User: The target is a Tir chaperone protein (CesT) family protein from Lonsdalea.

Target sequence: MTESRLIDVENGAAFIAAMNRQQPTRWLAQSGIELRFQFGELDGWALELSIEPGRQYPGLLRQILSRRYDRDAETEGAHIFLRETNVLTIGWLLRQPAVEYPQVVRELFQLAGVECEALERTD

Starting nanobody, numbered sequentially: QLQLVESGGGLVQAGGSMRLSCAASGSVFNYATGWHRQAPGKQRELVAAILGGLTFYDDSVKGRFTISRDNTKNTVYLQMNSLKVEDTAVYYCARLGLLRGRYELYWGQGTQVTVSS

Co-folded model of the target and the binder:
Amino acid sequence: MTESRLIDVENGAAFIAAMNRQQPTRWLAQSGIELRFQFGELDGWALELSIEPGRQYPGLLRQILSRRYDRDAETEGAHIFLRETNVLTIGWLLRQPAVEYPQVVRELFQLAGVECEALERTD
Amino acid sequence: QLQLVESGGGLVQAGGSMRLSCAASGSVFNYATGWHRQAPGKQRELVAAILGGLTFYDDSVKGRFTISRDNTKNTVYLQMNSLKVEDTAVYYCARLGLLRGRYELYWGQGTQVTVSS
Repeated sequence: MTESRLIDVENGAAFIAAMNRQQPTRWLAQSGIELRFQFGELDGWALELSIEPGRQYPGLLRQILSRRYDRDAETEGAHIFLRETNVLTIGWLLRQPAVEYPQVVRELFQLAGVECEALERTD
Repeated sequence: QLQLVESGGGLVQAGGSMRLSCAASGSVFNYATGWHRQAPGKQRELVAAILGGLTFYDDSVKGRFTISRDNTKNTVYLQMNSLKVEDTAVYYCARLGLLRGRYELYWGQGTQVTVSS
């Protein structure tokens, strides 16, 4: 499958700016940690964080599932799945275009147990 | 569209072993599949889960229970060894699935496990 037209960005602030423009984008946030924002097969914008096998650790699944299952069953939480080559992916289906993107991105980093850099410019 | 069918429950003496199966109507391996249990008067609790090469176990069952899967049968197993009376519960298979553009948690009907002293 040919990769769709994702614009590569270099930092979190640029990633948020692309999300605000509704521009499909990819951000290699850390070695083995990648974020994607794209309109896809799920009839909506998907915001996803992927964790390469080298960054996966024995307690990772417990951490993600504890946060997922601590919420009531009726709560639609982040989806979790594998992409090819054992890449653990967690994400949101974003149904509303006027979402607070920095907060949702921070939540993904929290679910993954990975520290998030500042998402706002500090000029 | 996703269907989950549990089997393998029953009566067993304390210290014994039992294997539960969760058969899915579609691929189980790209999405997390887990076992929950509910004892009478208690809240349902997550016991074990598997996704890819990653597993989760509740502390009360770690070392006694093993979750695994068979890709060719679209089936997830829970091997339960050294069973205790407190493991008595209805065991439910659950899986995150896609329905009409949403991810939802799907549940099987449950299978009773009774551990007698």

Expert: All structures and binding outcomes here are computed predictions, not measurements.

User: Assess whether L98P with L105V damages binding.

Expert: It doesn't; predicted binding is stable. In CDR3, position 98 trades target Leu42 for Phe81, while the shorter Val105 leaves target Tyr69 and only grazes His79. The starting design stays.

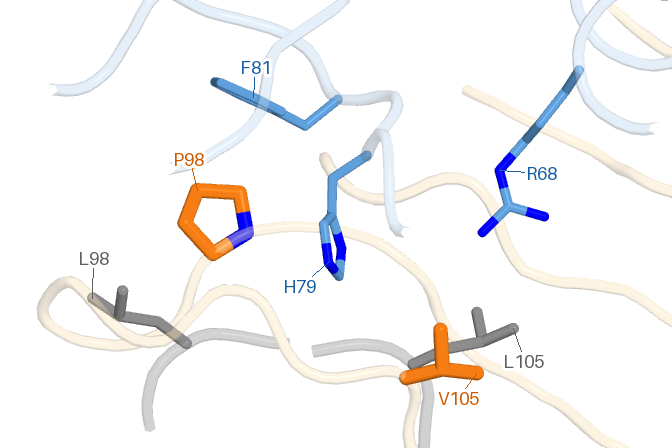
L98P and L105V near target Arg68, His79 and Phe81, with the old binder overlaid on the new pose (old side chains gray, new orange, target blue). The close-ups each come from a single predicted structure, whose polar contacts are dashed; the discussion ignores those that don't recur across predictions.

User: Do F29Y and L51I make this a weaker binder?

Expert: No, a stronger one is predicted. In CDR2, Ile51 keeps leucine's contacts with target Leu61, Ile80, Leu82 and Leu88 and adds Phe81. CDR1 position 29 loses a faint touch on target Leu82, and binder Tyr103 gains target Ala78. Isoleucine may fit this hydrophobic patch well, but neither edit is isolated. Both carry forward.

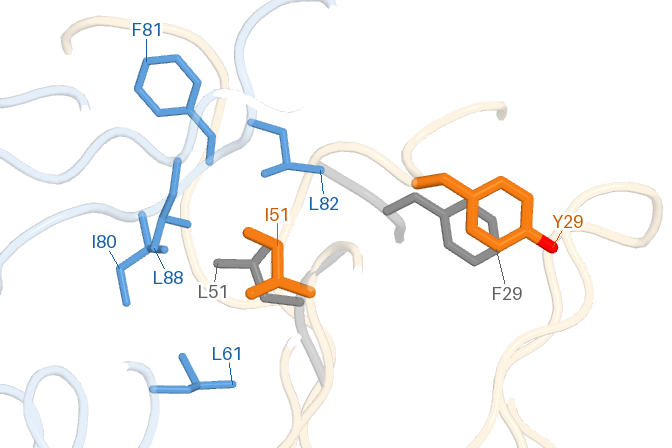
L51I and F29Y with target Leu61, Ile80, Phe81, Leu82 and Leu88.

User: Would you keep the L54S, L96R mutant or drop it?

Expert: Drop it; predicted binding suffers greatly. Binder Leu54 rests against target Leu61, and binder Leu96 against target Tyr69. Polar replacements may spoil those hydrophobic contacts, though the mutant has no reliable pose to inspect.

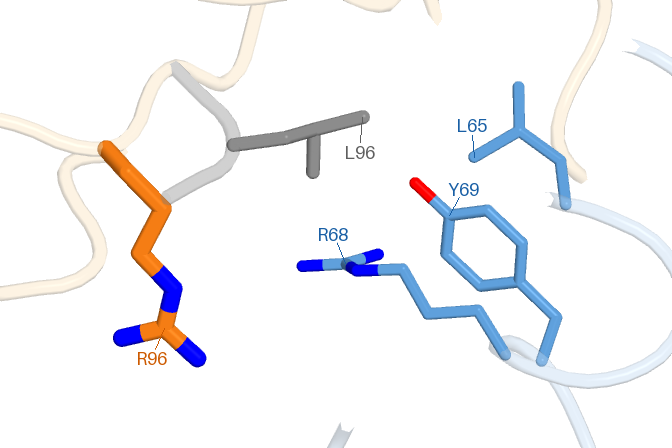
L96R overlaid on the earlier pose, near target Leu65, Arg68 and Tyr69.

User: State how N30W with L54V alters the interaction.

Expert: The modelled interaction is sharply diminished, with no dependable pose. Binder Asn30 lies against target Leu82, and their backbones share a hydrogen bond. Tryptophan might crowd that pairing, or the shorter Val54 might fit target Leu61 poorly.

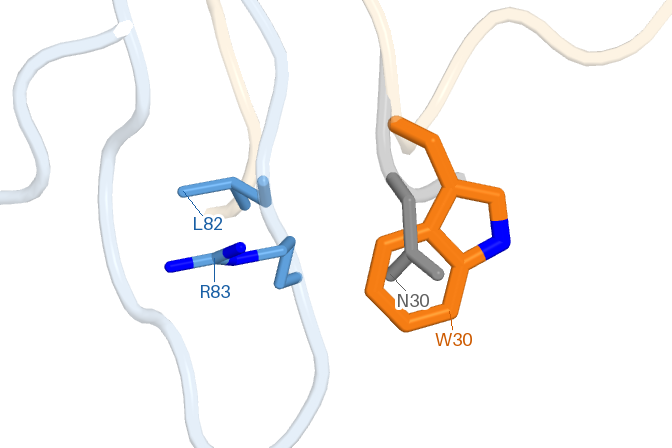
N30W beside target Leu82 and Arg83.

User: I need a binder at least as good as the best design so far. Does L54F with R100N clear that bar?

Expert: No, it is predicted to fall far short, and its placement is uncertain. Binder Arg100 has no stable contact to lose, so suspicion falls on the bulky ring replacing Leu54 beside target Leu61.

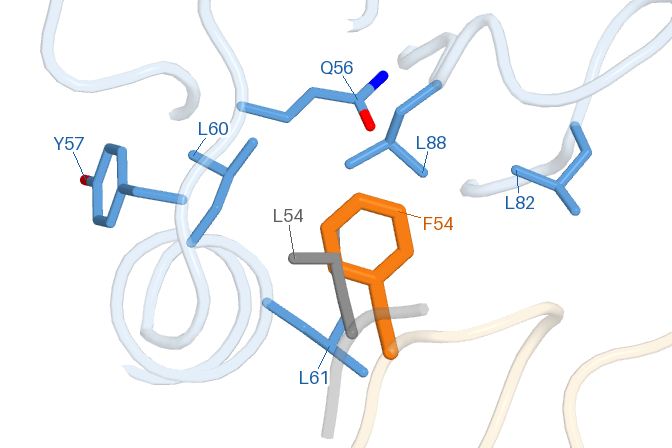
L54F among target Gln56, Tyr57, Leu60 and Leu61.

User: Assess whether Y31R damages binding.

Expert: It doesn't; predicted binding holds. Like tyrosine, arginine lies against target Phe81, plausibly using its long hydrocarbon stem. The pose shifts: binder Leu99 gains target Gly77, binder Leu46 and Tyr103 lose contacts, and binder Arg100 nears the like-charged target Arg95. Tyr31 stays.

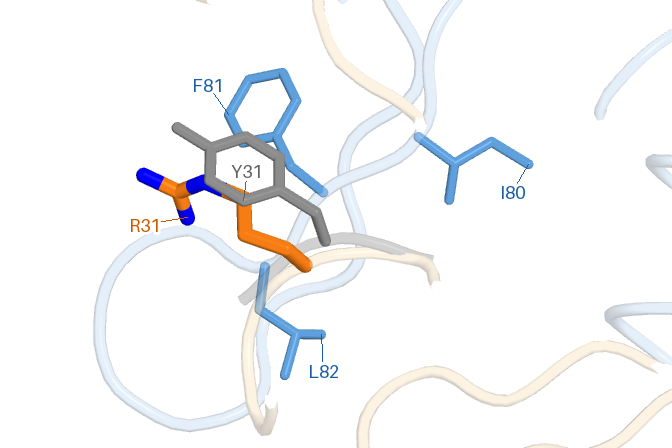
Y31R beside target Ile80, Phe81 and Leu82.

User: Do I51L and Y103F weaken the binder?

Expert: No, computed binding is about unchanged. In a shifted pose, Leu51 meets the same target residues as isoleucine, including Phe81. Position 103 gives up target Arg68, Gly77, Ala78 and His79 and merely brushes Glu76, suggesting those contacts are dispensable. Neither edit is adopted.

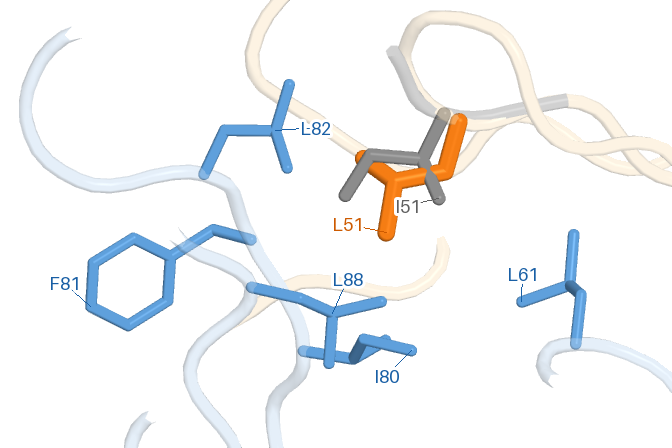
I51L among target Leu61, Ile80, Phe81, Leu82 and Leu88.

User: Would you keep I50D or drop it?

Expert: Drop it; predicted binding suffers badly, and no credible pose emerges. Binder Ile50 only grazes target Leu61, so lost contact hardly explains this. A charge here may disturb CDR2 or be costly to bury.

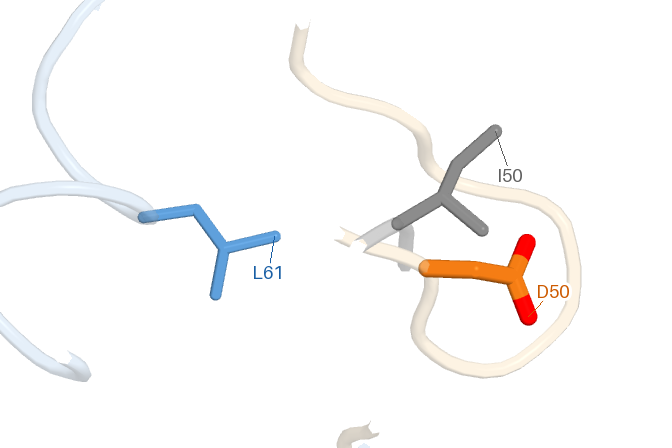
I50D near target Leu61.

User: How do N30S and L54I alter the interaction?

Expert: The predicted interaction is greatly diminished, leaving no trustworthy pose. Serine may support the backbone bond to target Leu82 less well than Asn30. Alternatively, Ile54, branching nearer its backbone than leucine, may sit awkwardly on target Leu61.

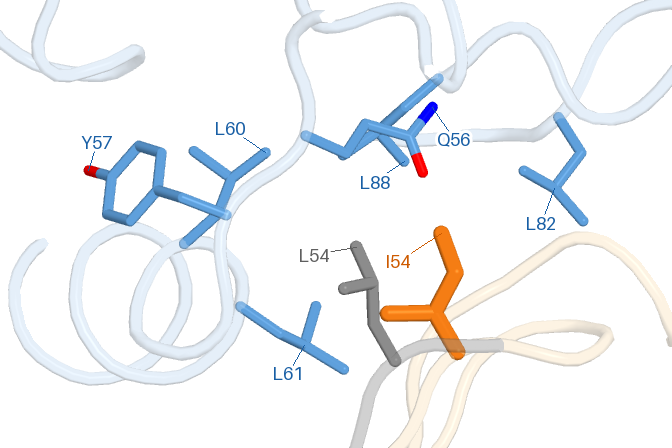
L54I among target Gln56, Tyr57, Leu60 and Leu61.

User: Does Y31D with L96Y at least match the best design so far?

Expert: No, it falls far short in the prediction, without a settled pose. Aspartate probably covers target Phe81 poorly compared with tyrosine or arginine, and a ring replacing binder Leu96 could crowd target Tyr69. Either edit may be responsible.

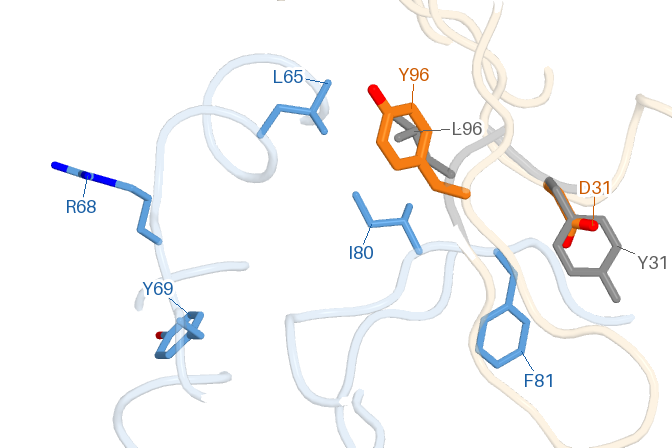
L96Y and Y31D with target Leu65, Arg68, Tyr69, Ile80 and Phe81.

User: Assess whether G52W with R102Q damages binding.

Expert: It does; predicted binding suffers severely, and the binder cannot be placed reliably. Its Arg102 has no lasting contact, while its Gly52 skims target Leu82. CDR2 may need glycine's small size or flexibility there.

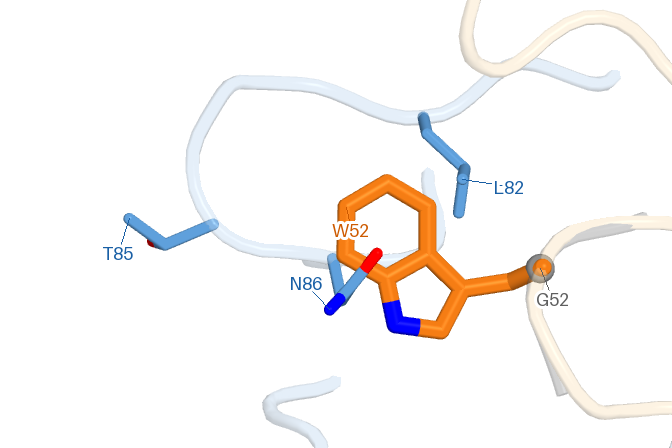
G52W overlaid on the earlier pose, near target Leu82, Thr85 and Asn86.

User: Do L54H and L99G make a weaker binder?

Expert: No, a stronger one, as modelled. His54 keeps leucine's contact with target Leu61, adds Leu60 and hydrogen-bonds to Gln56. Position 99, previously without a stable partner, now brushes target Arg68 and Tyr69.

The pose shifts, perhaps helped by glycine's flexibility. Binder Leu98 meets target Ala78 and pairs backbones with it, and binder Leu96 reaches target Leu65, while binder Leu46 and Tyr103 lose contacts. The credit cannot be divided, and both edits carry forward.

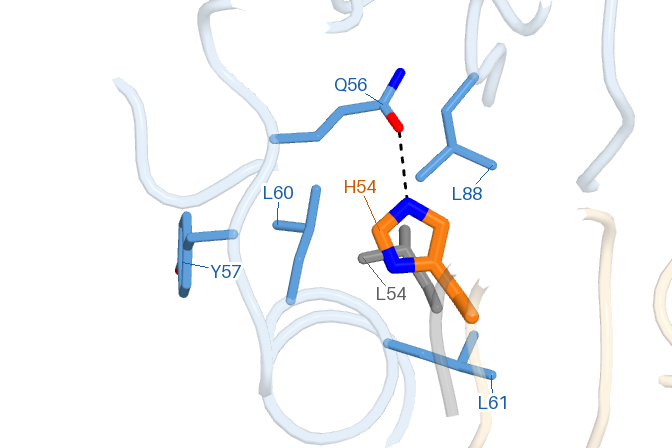
L54H among target Gln56, Tyr57, Leu60, Leu61 and Leu88.

User: Would you keep A32L or drop it?

Expert: Keep it; predicted binding improves. In CDR1, Ala32 scarcely reaches target Ile80, whereas leucine nestles against both Ile80 and Leu61. It probably fills hydrophobic space between the target's strand and helix, outweighing binder Leu96's lost contact with target Leu65.

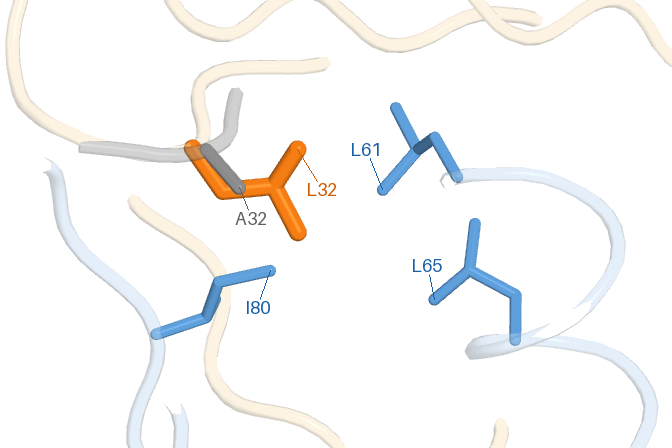
A32L with target Leu61, Leu65 and Ile80.

User: State how H54L with R100G alters the interaction.

Expert: Its predicted strength is essentially unaltered. Leu54 retains target Leu61 but loses Leu60 and the Gln56 hydrogen bond. Gly100 grazes target Asp72, and binder Tyr29 gains target Asn86. Histidine's bond therefore seems optional here, though the best design so far stays.

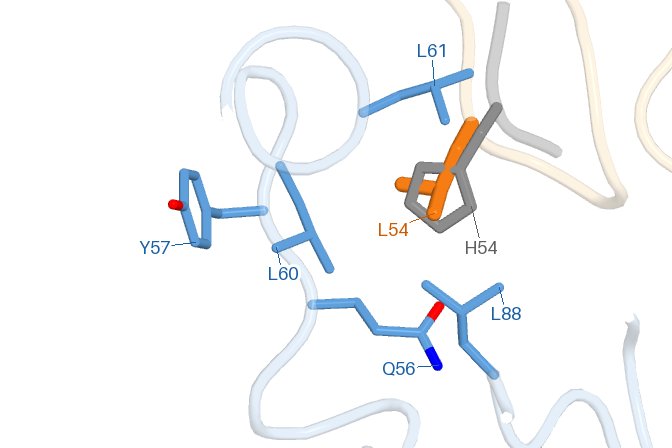
H54L among target Gln56, Tyr57, Leu60, Leu61 and Leu88.

User: Is R100D at least as good as the best design so far?

Expert: Yes, it is predicted to match it, without replacing it. Binder Arg100 has no regular partner, and aspartate only brushes target Leu42 in a shifted pose, which may explain why reversing the charge matters little.

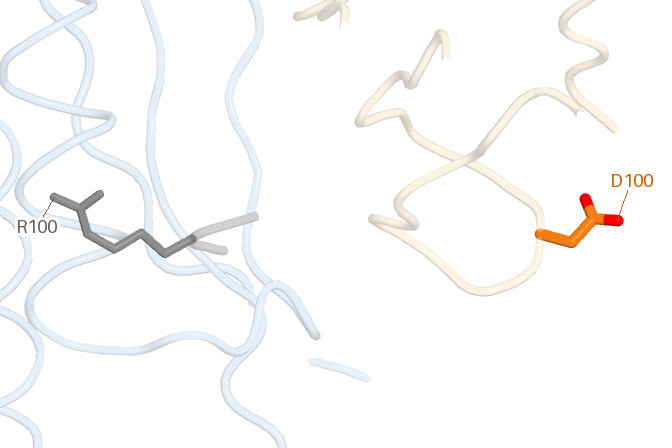
R100D, with the old binder overlaid on the new pose.

User: Assess whether F56M damages binding.

Expert: It doesn't; modelled binding is stable. In CDR2, Phe56 covers Leu61, Arg62 and Leu65 on the target's helix. Methionine, also hydrophobic, keeps the first two, which apparently suffices. Phe56 stays.

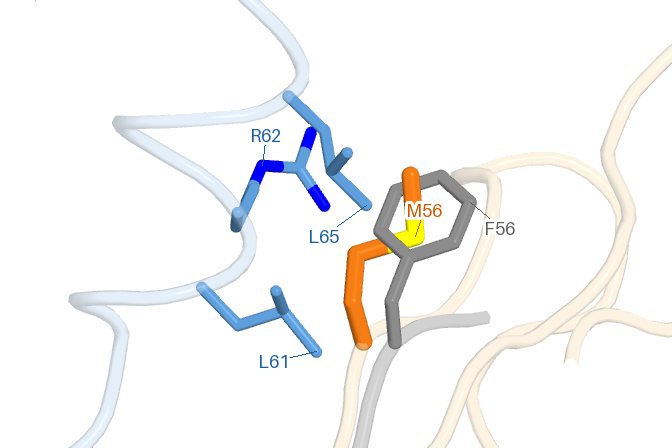
F56M beside target Leu61, Arg62 and Leu65.

User: Does R102Y weaken the binder?

Expert: No, predicted binding is about the same. Unlike arginine, tyrosine settles against target Gly77, Ala78 and His79, but these extra CDR3 contacts bring no evident gain. Arg102 stays.

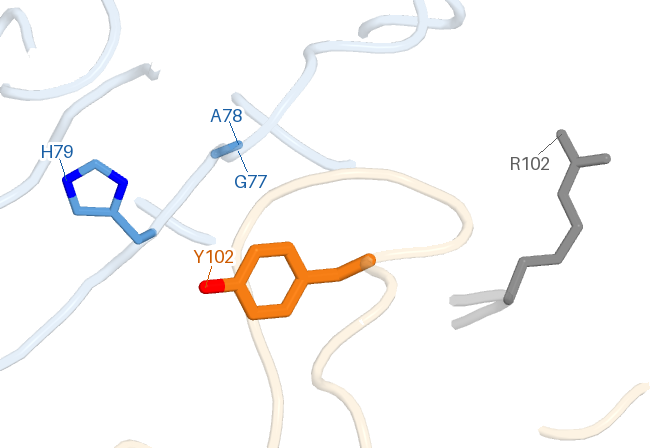
R102Y near target Gly77, Ala78 and His79, with the old binder overlaid on the new pose.

User: Would you keep R102T or drop it?

Expert: Either way; predicted binding hardly shifts. Small, polar threonine only skims target Thr75 through Ala78, and arginine has no firm contact to lose. The edit is not carried forward.

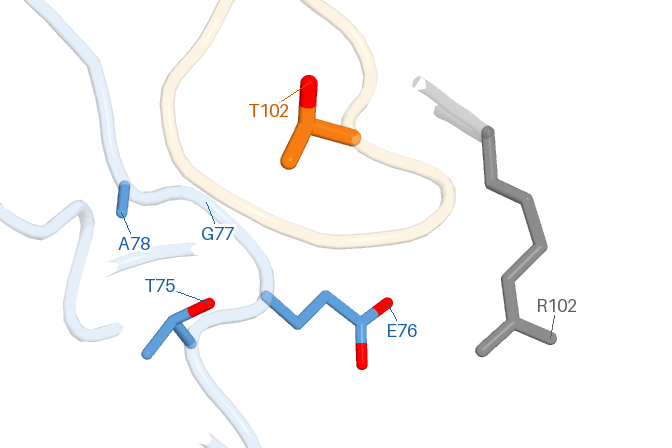
R102T near target Thr75 through Ala78, with the old binder overlaid on the new pose.

User: State how R100W with R102K alters the interaction.

Expert: The predicted interaction is diminished. The pose shifts and two previously unengaged positions make contact: Trp100 with target Ala46 and Glu48, and Lys102 through a backbone hydrogen bond with target Glu41. These gains don't explain the decline.

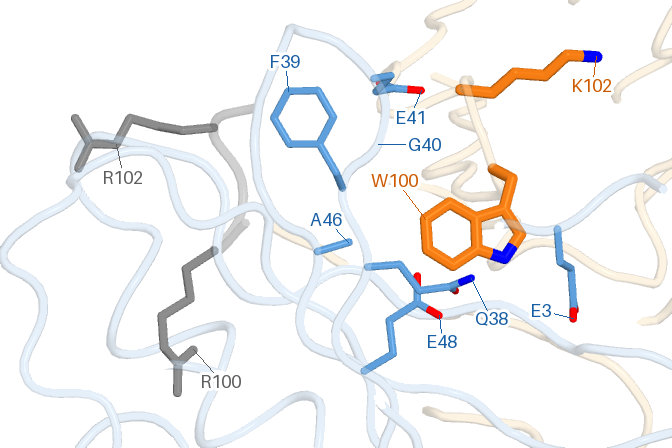
R100W and R102K near target Glu41, Ala46 and Glu48, with the old binder overlaid on the new pose.

User: Which design is best overall?

Expert: The one carrying F29Y, A32L, L51I, L54H and L99G. It is predicted to bind far better than the start, with a confidently modelled interface.

Its sequence: QLQLVESGGGLVQAGGSMRLSCAASGSVYNYLTGWHRQAPGKQRELVAAIIGGHTFYDDSVKGRFTISRDNTKNTVYLQMNSLKVEDTAVYYCARLGLGRGRYELYWGQGTQVTVSS

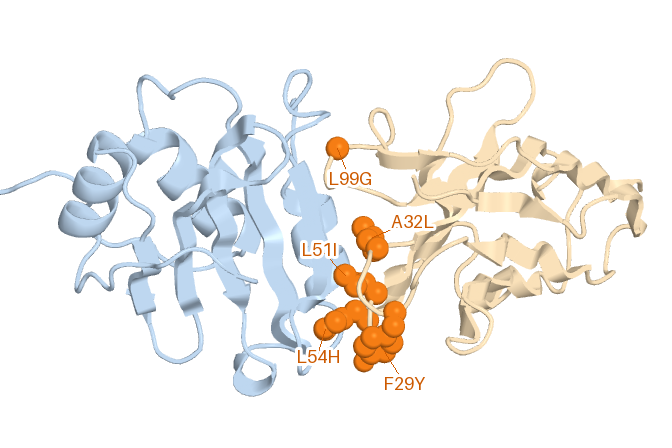
The final complex, with the target pale blue, the binder pale orange and side chains differing from the start as orange spheres.

User: What does this target want from a binder?

Expert: The predictions favor hydrophobic cover over target Leu61 and the Ile80 to Leu82 strand. On the binder, that means leucine at 32, isoleucine or leucine at 51, phenylalanine or methionine at 56, and tyrosine or arginine at 31. Position 54 appears selective about shape, accepting histidine or leucine. Binder Leu98 extends the cover to target His79 and Ile90.

Polar links surround this core. Binder Tyr29, Asn30, His54, Tyr57 and Leu98 hydrogen-bond to target Asn86, Leu82, Gln56, Arg62 and Arg68, respectively, and binder Asp59 forms a salt bridge with that same Arg62.

The predictions disfavor aspartate at binder position 50. Less certainly, since these edits come in pairs, they disfavor serine, valine, isoleucine or phenylalanine at 54, tryptophan at 52, aspartate at 31, and replacing Asn30 or Leu96. Extra contacts from positions 100 and 102 offer no predicted benefit.